A minibinder series against the Moraxella ribonuclease P protein

The starting design was a 63-residue minibinder that laid its second and third helices across a helix, several strands and the adjoining loops of the ribonuclease P protein component from Moraxella. All structures and binding changes described here came from computation, and none was measured.

Target sequence: MTSPQSTPPFCFTKAQRLLSPNDFKRVFDNPVKKIHSEHLLLFVQTGMPEQTHARLGLAITKKKVKLAVMRNRLKRLTREQFRHTAPMLGVVDVVLIVKKNYTKETDLHGELTHIFEKLSTLFPVDNSQ

Starting binder: PFEFVKSMNDSQTIEQFSLTFDLLEELRREGGPENERIVAILREYMAALFDQLLRLQAEEDNQ

Co-folded model of the target and the binder:
Amino acid sequence: MTSPQSTPPFCFTKAQRLLSPNDFKRVFDNPVKKIHSEHLLLFVQTGMPEQTHARLGLAITKKKVKLAVMRNRLKRLTREQFRHTAPMLGVVDVVLIVKKNYTKETDLHGELTHIFEKLSTLFPVDNSQ
Amino acid sequence: PFEFVKSMNDSQTIEQFSLTFDLLEELRREGGPENERIVAILREYMAALFDQLLRLQAEEDNQ
């Protein structure tokens, strides 16, 4: 299964992987868990009853992270980590937030690995039930 | 209600949301009808803080 269509950006549609504005609100209205690192926060809510896949939202403001290249790097690393974690992850909606500005020297990959490993430990996929 | 939130910067908004969630989580662990009333107020505050985060987020997104 290596067709070219598996590489287009649309493999991860909003309905399947990304939160809409209303879905962001649902996570923040009543989150069930906070997971943090030095620079990052992840808020977690259980998925909607009809939802079959975890979804990701990113809340990275220009005021917190001024340079677009730095924001885009975090967005890319987070989406890559989410894609890697999703097969082991239960049906949750999660929002990543920058709580503290970071630099090029910050080990964002390490922070994201920690956050998403804890996420999948707390909310594992329910394949056996 | 919570009109002052609209003037907060992103650092203040994020910190307030995180601290408010910590208190909310503690009150939920303790439970009880008094704590549930306080939790409802904290959720209203968190909703206002979230609206502010959305306004700040919109500067990056072209959606």

The binder's Phe17, Phe21 and Phe50 covered a hydrophobic surface that included target Phe24, Phe28, Pro31 and Phe43. Around it, binder Ser18 and Asp22 held target Lys34, while binder Asp10 and Glu60 met the target loop from Thr61 to Lys64. Each trial made replacements in the best binder so far, the parent sequence, and was compared with it.

Trial 1, Asp10Glu + Ala47Gln, ranked worse. Binder Asp10 had hydrogen-bonded to target Thr61, whereas Ala47 had no steady partner. The variant could not be placed reliably, and neither replacement could be singled out.

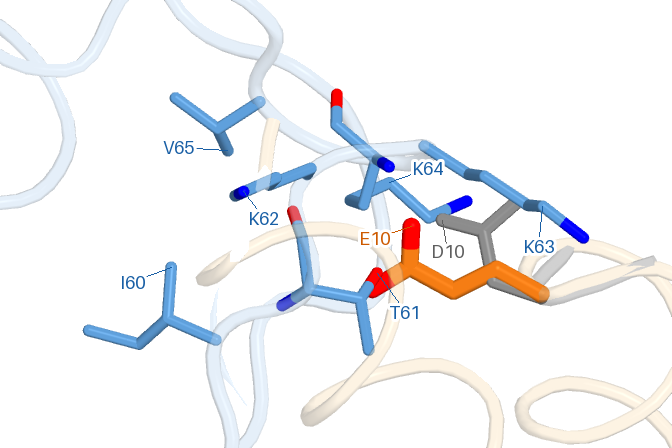
Asp10Glu overlaid on the parent pose near target Thr61 and Lys64, with the old side chain gray, the new one orange and target residues blue. The close-ups each come from a single predicted structure, whose polar contacts are dashed; a bond that most other predictions lack is treated as absent in the text.

In trial 2, Asp10Gln + Phe50Leu came out behind in the prediction. It removed a charge beside target Lys63 and Lys64 and a ring that had rested on target Phe24, Lys25 and Phe28. Without a dependable pose, the cause remained open.

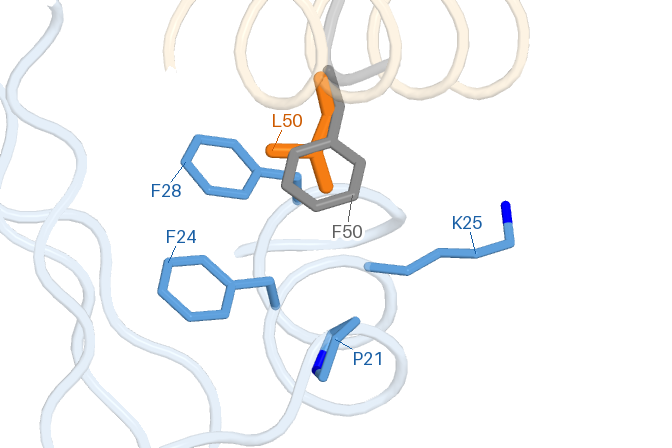
Phe50Leu overlaid on the parent pose beside target Phe24, Lys25 and Phe28.

Trial 3, Leu24Lys, ranked far better and became the parent sequence. The leucine had made no lasting contact, but the lysine hydrogen-bonded to target Asn30, while binder Arg28 lost its bond to that residue and binder Arg43 its bond to the target Asp29 backbone. A long polar side chain plausibly suited this loop, though the exchange hardly explained so large a gain.

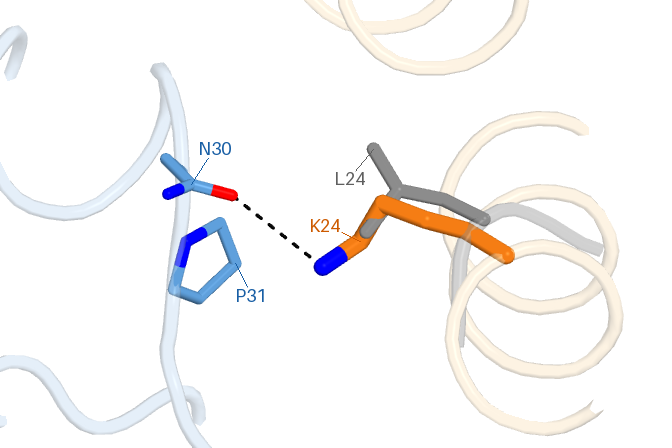
Leu24Lys beside target Asn30 and Pro31.

Phe17Met, in trial 4, left the ranking essentially unchanged and was not kept. Methionine still lay against target Phe28 and Phe43 but missed Pro31, and hydrogen bonds appeared elsewhere. The aromatic ring seemed dispensable.

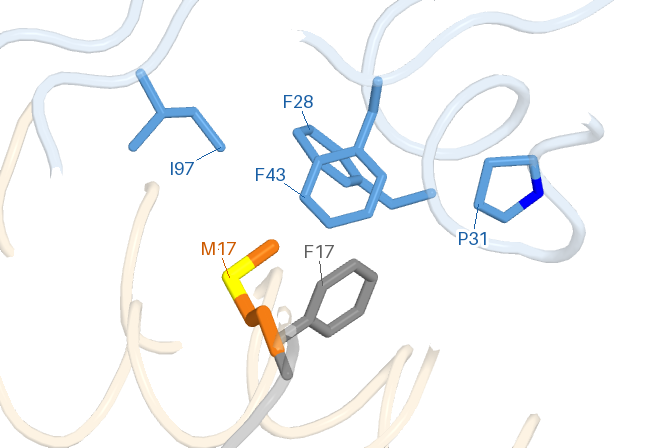
Phe17Met among target Phe28, Pro31 and Phe43.

Trial 5, Phe21Tyr + Phe50Leu, was predicted to bind far more weakly. Binder Phe21 had covered target Pro31 through Lys34 and Phe43, so two hydrophobic contact sites changed together. No trustworthy complex emerged to show why that mattered.

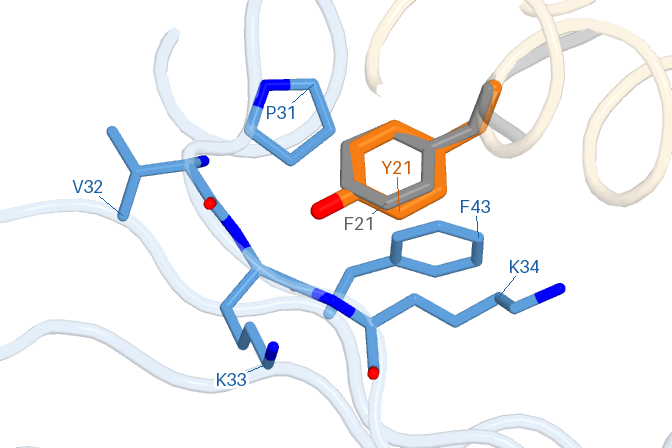
Phe21Tyr overlaid on the parent pose against target Pro31 through Lys34 and Phe43.

With Asp22Asn, trial 6 ranked far worse. Binder Asp22 had formed a salt bridge with target Lys34, and the variant had no convincing placement. Asparagine is nearly the same size but neutral, which suggested that the charge was important.

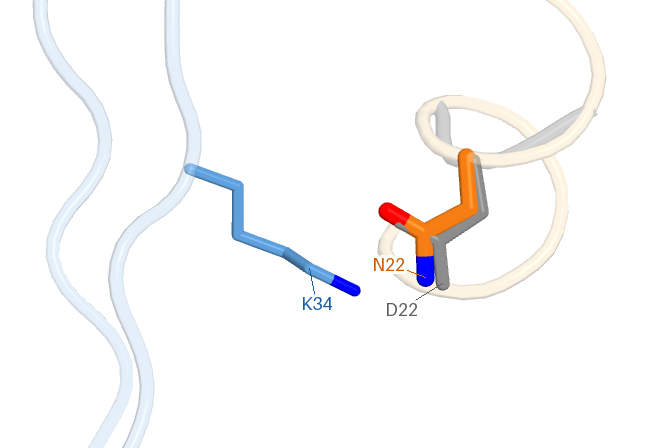
Asp22Asn overlaid on the parent pose beside target Lys34.

Trial 7, Phe17Met + Phe50Leu, came out far ahead in the prediction, and both replacements were carried forward. Binder Leu50 kept the contacts with target Phe24, Lys25 and Phe28, while binder Met17 retained only Phe28. Binder Lys24 gained a hydrogen bond to the target Pro31 backbone, and binder Arg43 a salt bridge to target Asp29. Since Phe17Met alone had been neutral, the leucine made the difference here, perhaps by letting the helices settle differently alongside the methionine.

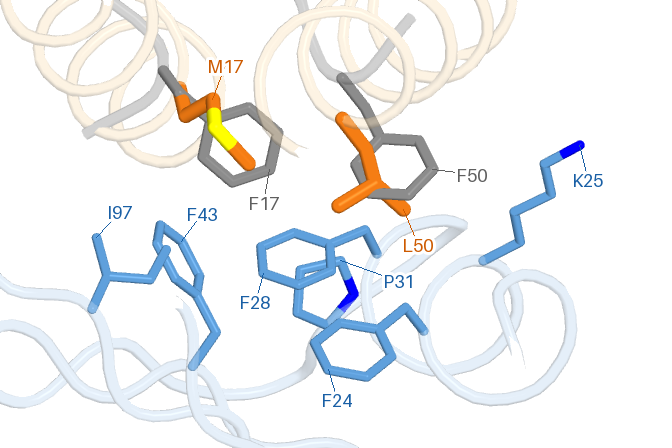
Phe17Met + Phe50Leu near target Phe24, Lys25, Phe28 and Phe43.

Trial 8, Glu25Arg + Leu54Asp, was expected to be a much weaker binder. Binder Glu25 had only grazed target Pro31, while binder Leu54 had rested on target Pro21. The new pose was uncertain, but either a carboxylate at a hydrophobic contact or an arginine near target lysines could have been costly.

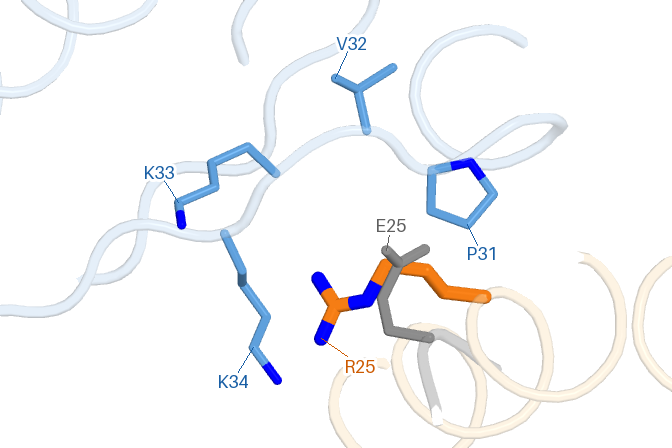
Glu25Arg near target Pro31, Lys33 and Lys34.

In trial 9, Phe21Tyr + Gln57Ile ranked better and became the parent sequence. The tyrosine preserved most of the ring's packing and added hydrogen bonds to the backbone of target Val32, Lys33 and Lys34. The isoleucine sat against target Ala59 and Thr61, which glutamine had merely brushed. Either could have helped. Binder Tyr21 and Leu50 had fared badly together in trial 5, so their surroundings evidently mattered.

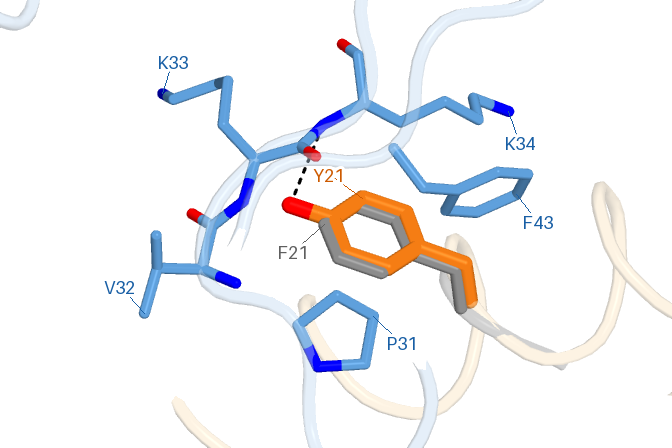
Phe21Tyr against target Val32, Lys33, Lys34 and Phe43.

Met17Ile + Leu53Val put trial 10 far behind in the prediction. Isoleucine touched target Phe43 as well as Phe28, but valine lost the leucine's light contacts with target Ala59, Thr61 and Ile97, and binder Lys24 lost its backbone bond. Both new residues are beta-branched and may have suited the helices poorly.

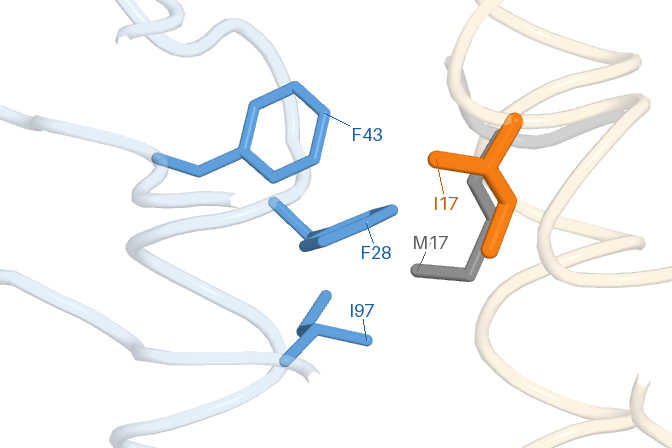
Met17Ile among target Phe28, Phe43 and Ile97.

Trial 11, Leu53Glu, ranked far worse. The leucine had sat at the edge of target Ala59, Thr61 and Ile97, and the variant gave no reliable pose. Even with so little direct contact, this largely nonpolar spot probably disfavored a charge.

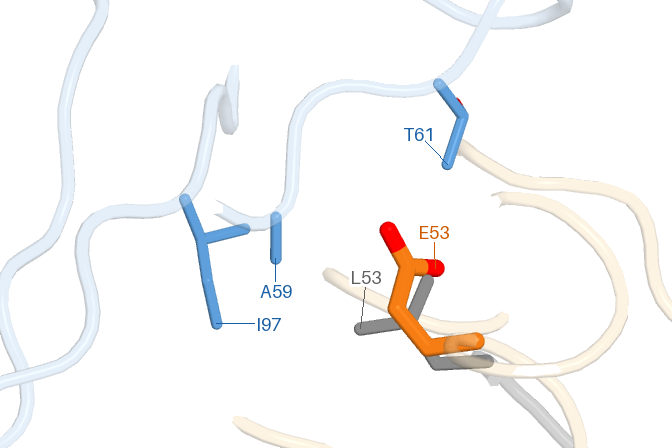
Leu53Glu near target Ala59, Thr61 and Ile97.

Trial 12, Lys24Leu + Leu50Phe, was predicted to bind more weakly. Restoring these starting residues removed the lysine's bonds to target Asn30 and Pro31, although binder Arg28 picked up Asn30. The phenylalanine kept the same partners, but binder Leu54 lost target Pro21 and Phe24, possibly because the larger ring held that helix away.

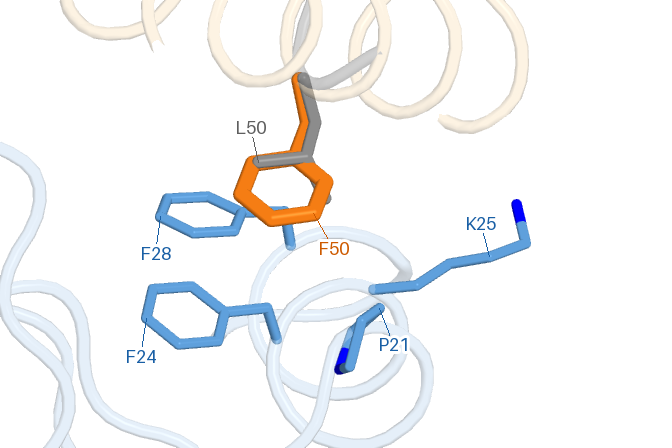
Leu50Phe beside target Pro21, Phe24, Lys25 and Phe28.

Leu23Glu + Lys24Met, in trial 13, ranked about level, and the parent sequence stayed. Binder position 23 had no steady contact either way. Methionine lay against target Asn30, while binder Arg28 took over the hydrogen bonds to Asn30 and the Pro31 backbone, which may have compensated for the missing lysine.

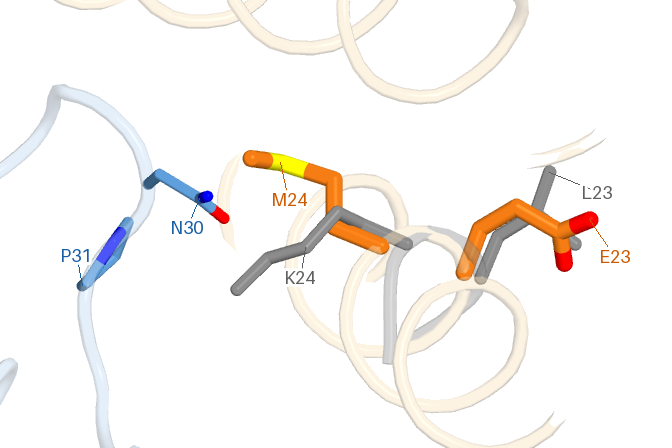
Leu23Glu + Lys24Met with target Asn30 and Pro31.

Trial 14, Asp10Ser + Ser18Lys, came out far behind in the prediction. Binder Asp10 had bonded to target Thr61 and Lys64, and binder Ser18 to target Lys34. The variant could not be positioned with confidence, but removing an acid and adding a base both looked unfavorable beside lysines.

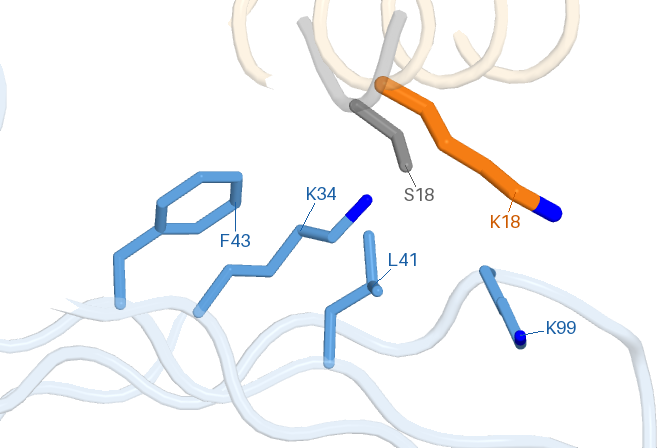
Ser18Lys overlaid on the parent pose near target Lys34, Leu41, Phe43 and Lys99.

In trial 15, Arg43Lys + Met46Phe ranked far worse. The lysine stayed against target Asn30 but lacked arginine's salt bridge to target Asp29. The phenylalanine extended the packing from target Phe28 to Pro31 and Phe43, yet binder Tyr21 and Lys24 lost bonds to the target backbone. The extra packing apparently did not repay the polar losses.

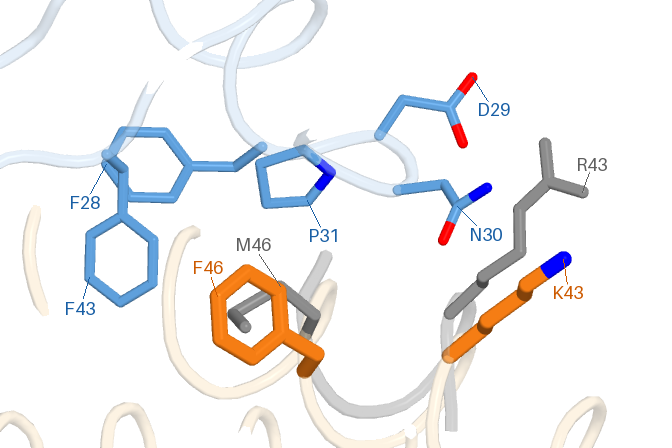
Arg43Lys + Met46Phe beside target Phe28, Asp29, Asn30, Pro31 and Phe43.

Trial 16, Ser18Leu + Met46Leu, was expected to be a far weaker binder. It removed the hydroxyl that had bonded to target Lys34 and reshaped a side chain resting on target Phe28. No clear pose resulted. As in trial 14, a larger residue at binder position 18 was a suspect, though never tested alone.

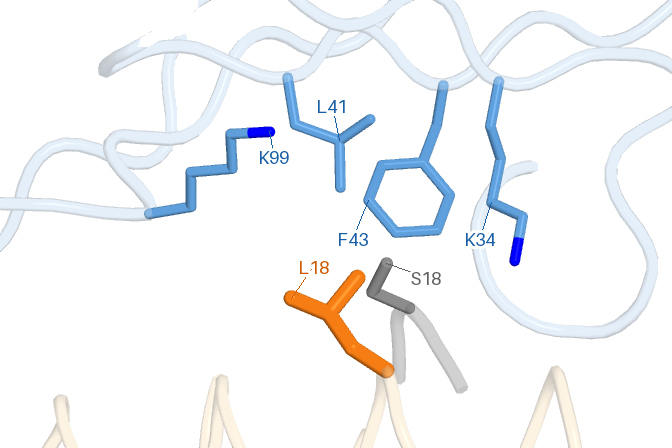
Ser18Leu near target Lys34, Leu41, Phe43 and Lys99.

Asp10Glu + Leu50Tyr ranked far worse in trial 17. Both new side chains kept their predecessors' partners, so their own contacts did not explain the drop. Elsewhere, binder Arg43 lost its salt bridge, binder Lys24 lost its backbone bond, and binder Met46 shifted from target Phe28 to Phe43, suggesting a disturbed fit.

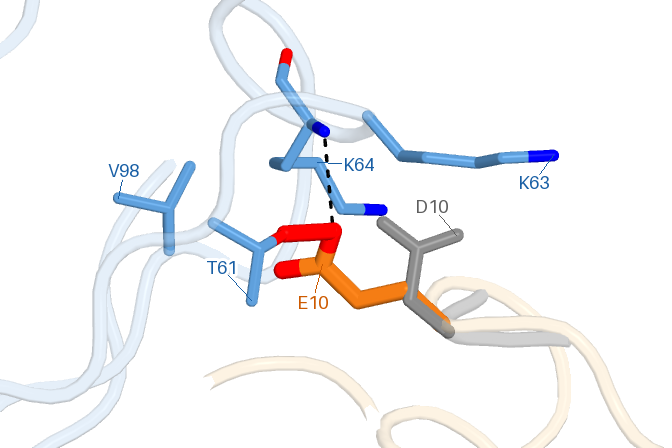
Asp10Glu beside target Thr61, Lys63 and Lys64.

Trial 18, Ala47Leu + Leu56Ile, was predicted to bind more tightly and was carried forward. Where alanine had made no steady contact, leucine reached target Lys25, Phe28 and Asp29. The isoleucine only skimmed target Thr61, and binder Asp10 gained a salt bridge to target Lys64. The added packing was a plausible contributor, but the replacements were not separated.

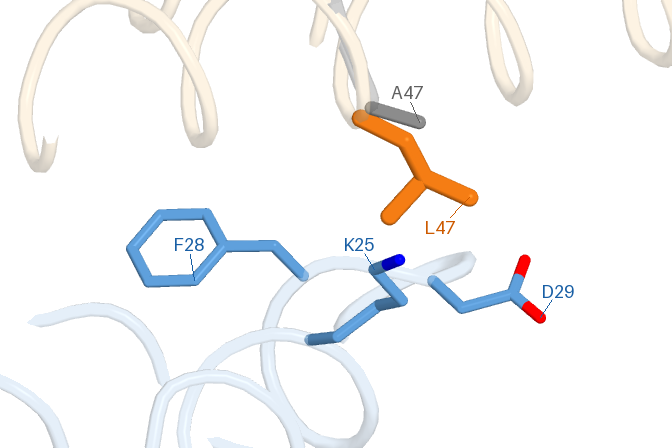
Ala47Leu against target Lys25, Phe28 and Asp29.

Trial 19, Lys24Leu, ranked about the same and was not kept. The lysine's hydrogen bonds disappeared, as did some from binder Tyr21, but binder Arg28 engaged target Asn30 and binder Glu25 paired with target Lys33. The lysine that mattered so much in trial 3 seemed dispensable in this more developed interface.

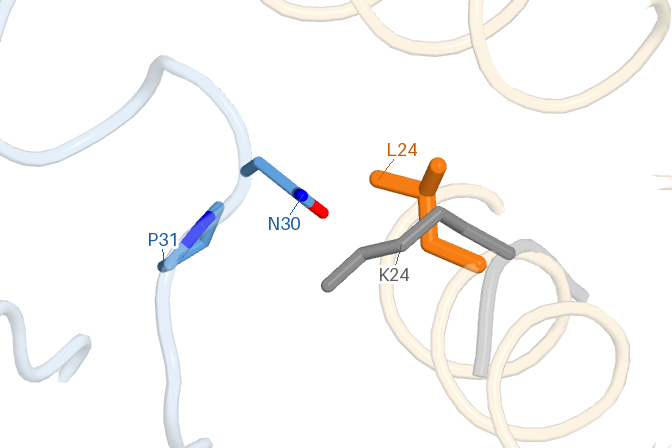
Lys24Leu beside target Asn30 and Pro31.

The best design overall came from trial 18 and carried Phe17Met + Phe21Tyr + Leu24Lys + Ala47Leu + Phe50Leu + Leu56Ile + Gln57Ile. It ranked far better than the start, with a confidently predicted interface.

Final binder: PFEFVKSMNDSQTIEQMSLTYDLKEELRREGGPENERIVAILREYMLALLDQLLRIIAEEDNQ

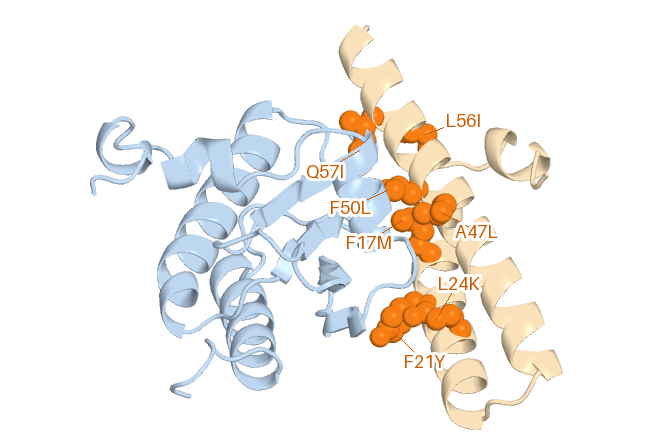
The final complex, with the target pale blue, the binder pale orange and side chains that differ from the start as orange spheres.

The predictions favored a binder that covered target Pro21, Phe24 and Phe28 with nonaromatic hydrophobic side chains, here methionines at binder positions 17 and 46 and leucines at 47, 50 and 54. Binder Ile57 extended that surface to target Ala59, and binder Tyr21 combined ring packing with hydrogen bonds to the target strand from Val32 to Lys34. Around this core they favored aspartates at binder positions 10 and 22 facing target Lys64 and Lys34, a small hydroxyl side chain at 18, and arginine at 43 facing target Asp29. Lysine at binder position 24 offered target Asn30 a partner, though its value depended on the rest of the sequence.

The predictions most clearly disfavored neutralizing binder Asp22 or putting an acid in place of binder Leu53. Paired replacements also argued, less directly, against bulk at binder position 18, aromatic rings at 46 and 50, an acid at 54, and beta-branching at 17 and 53.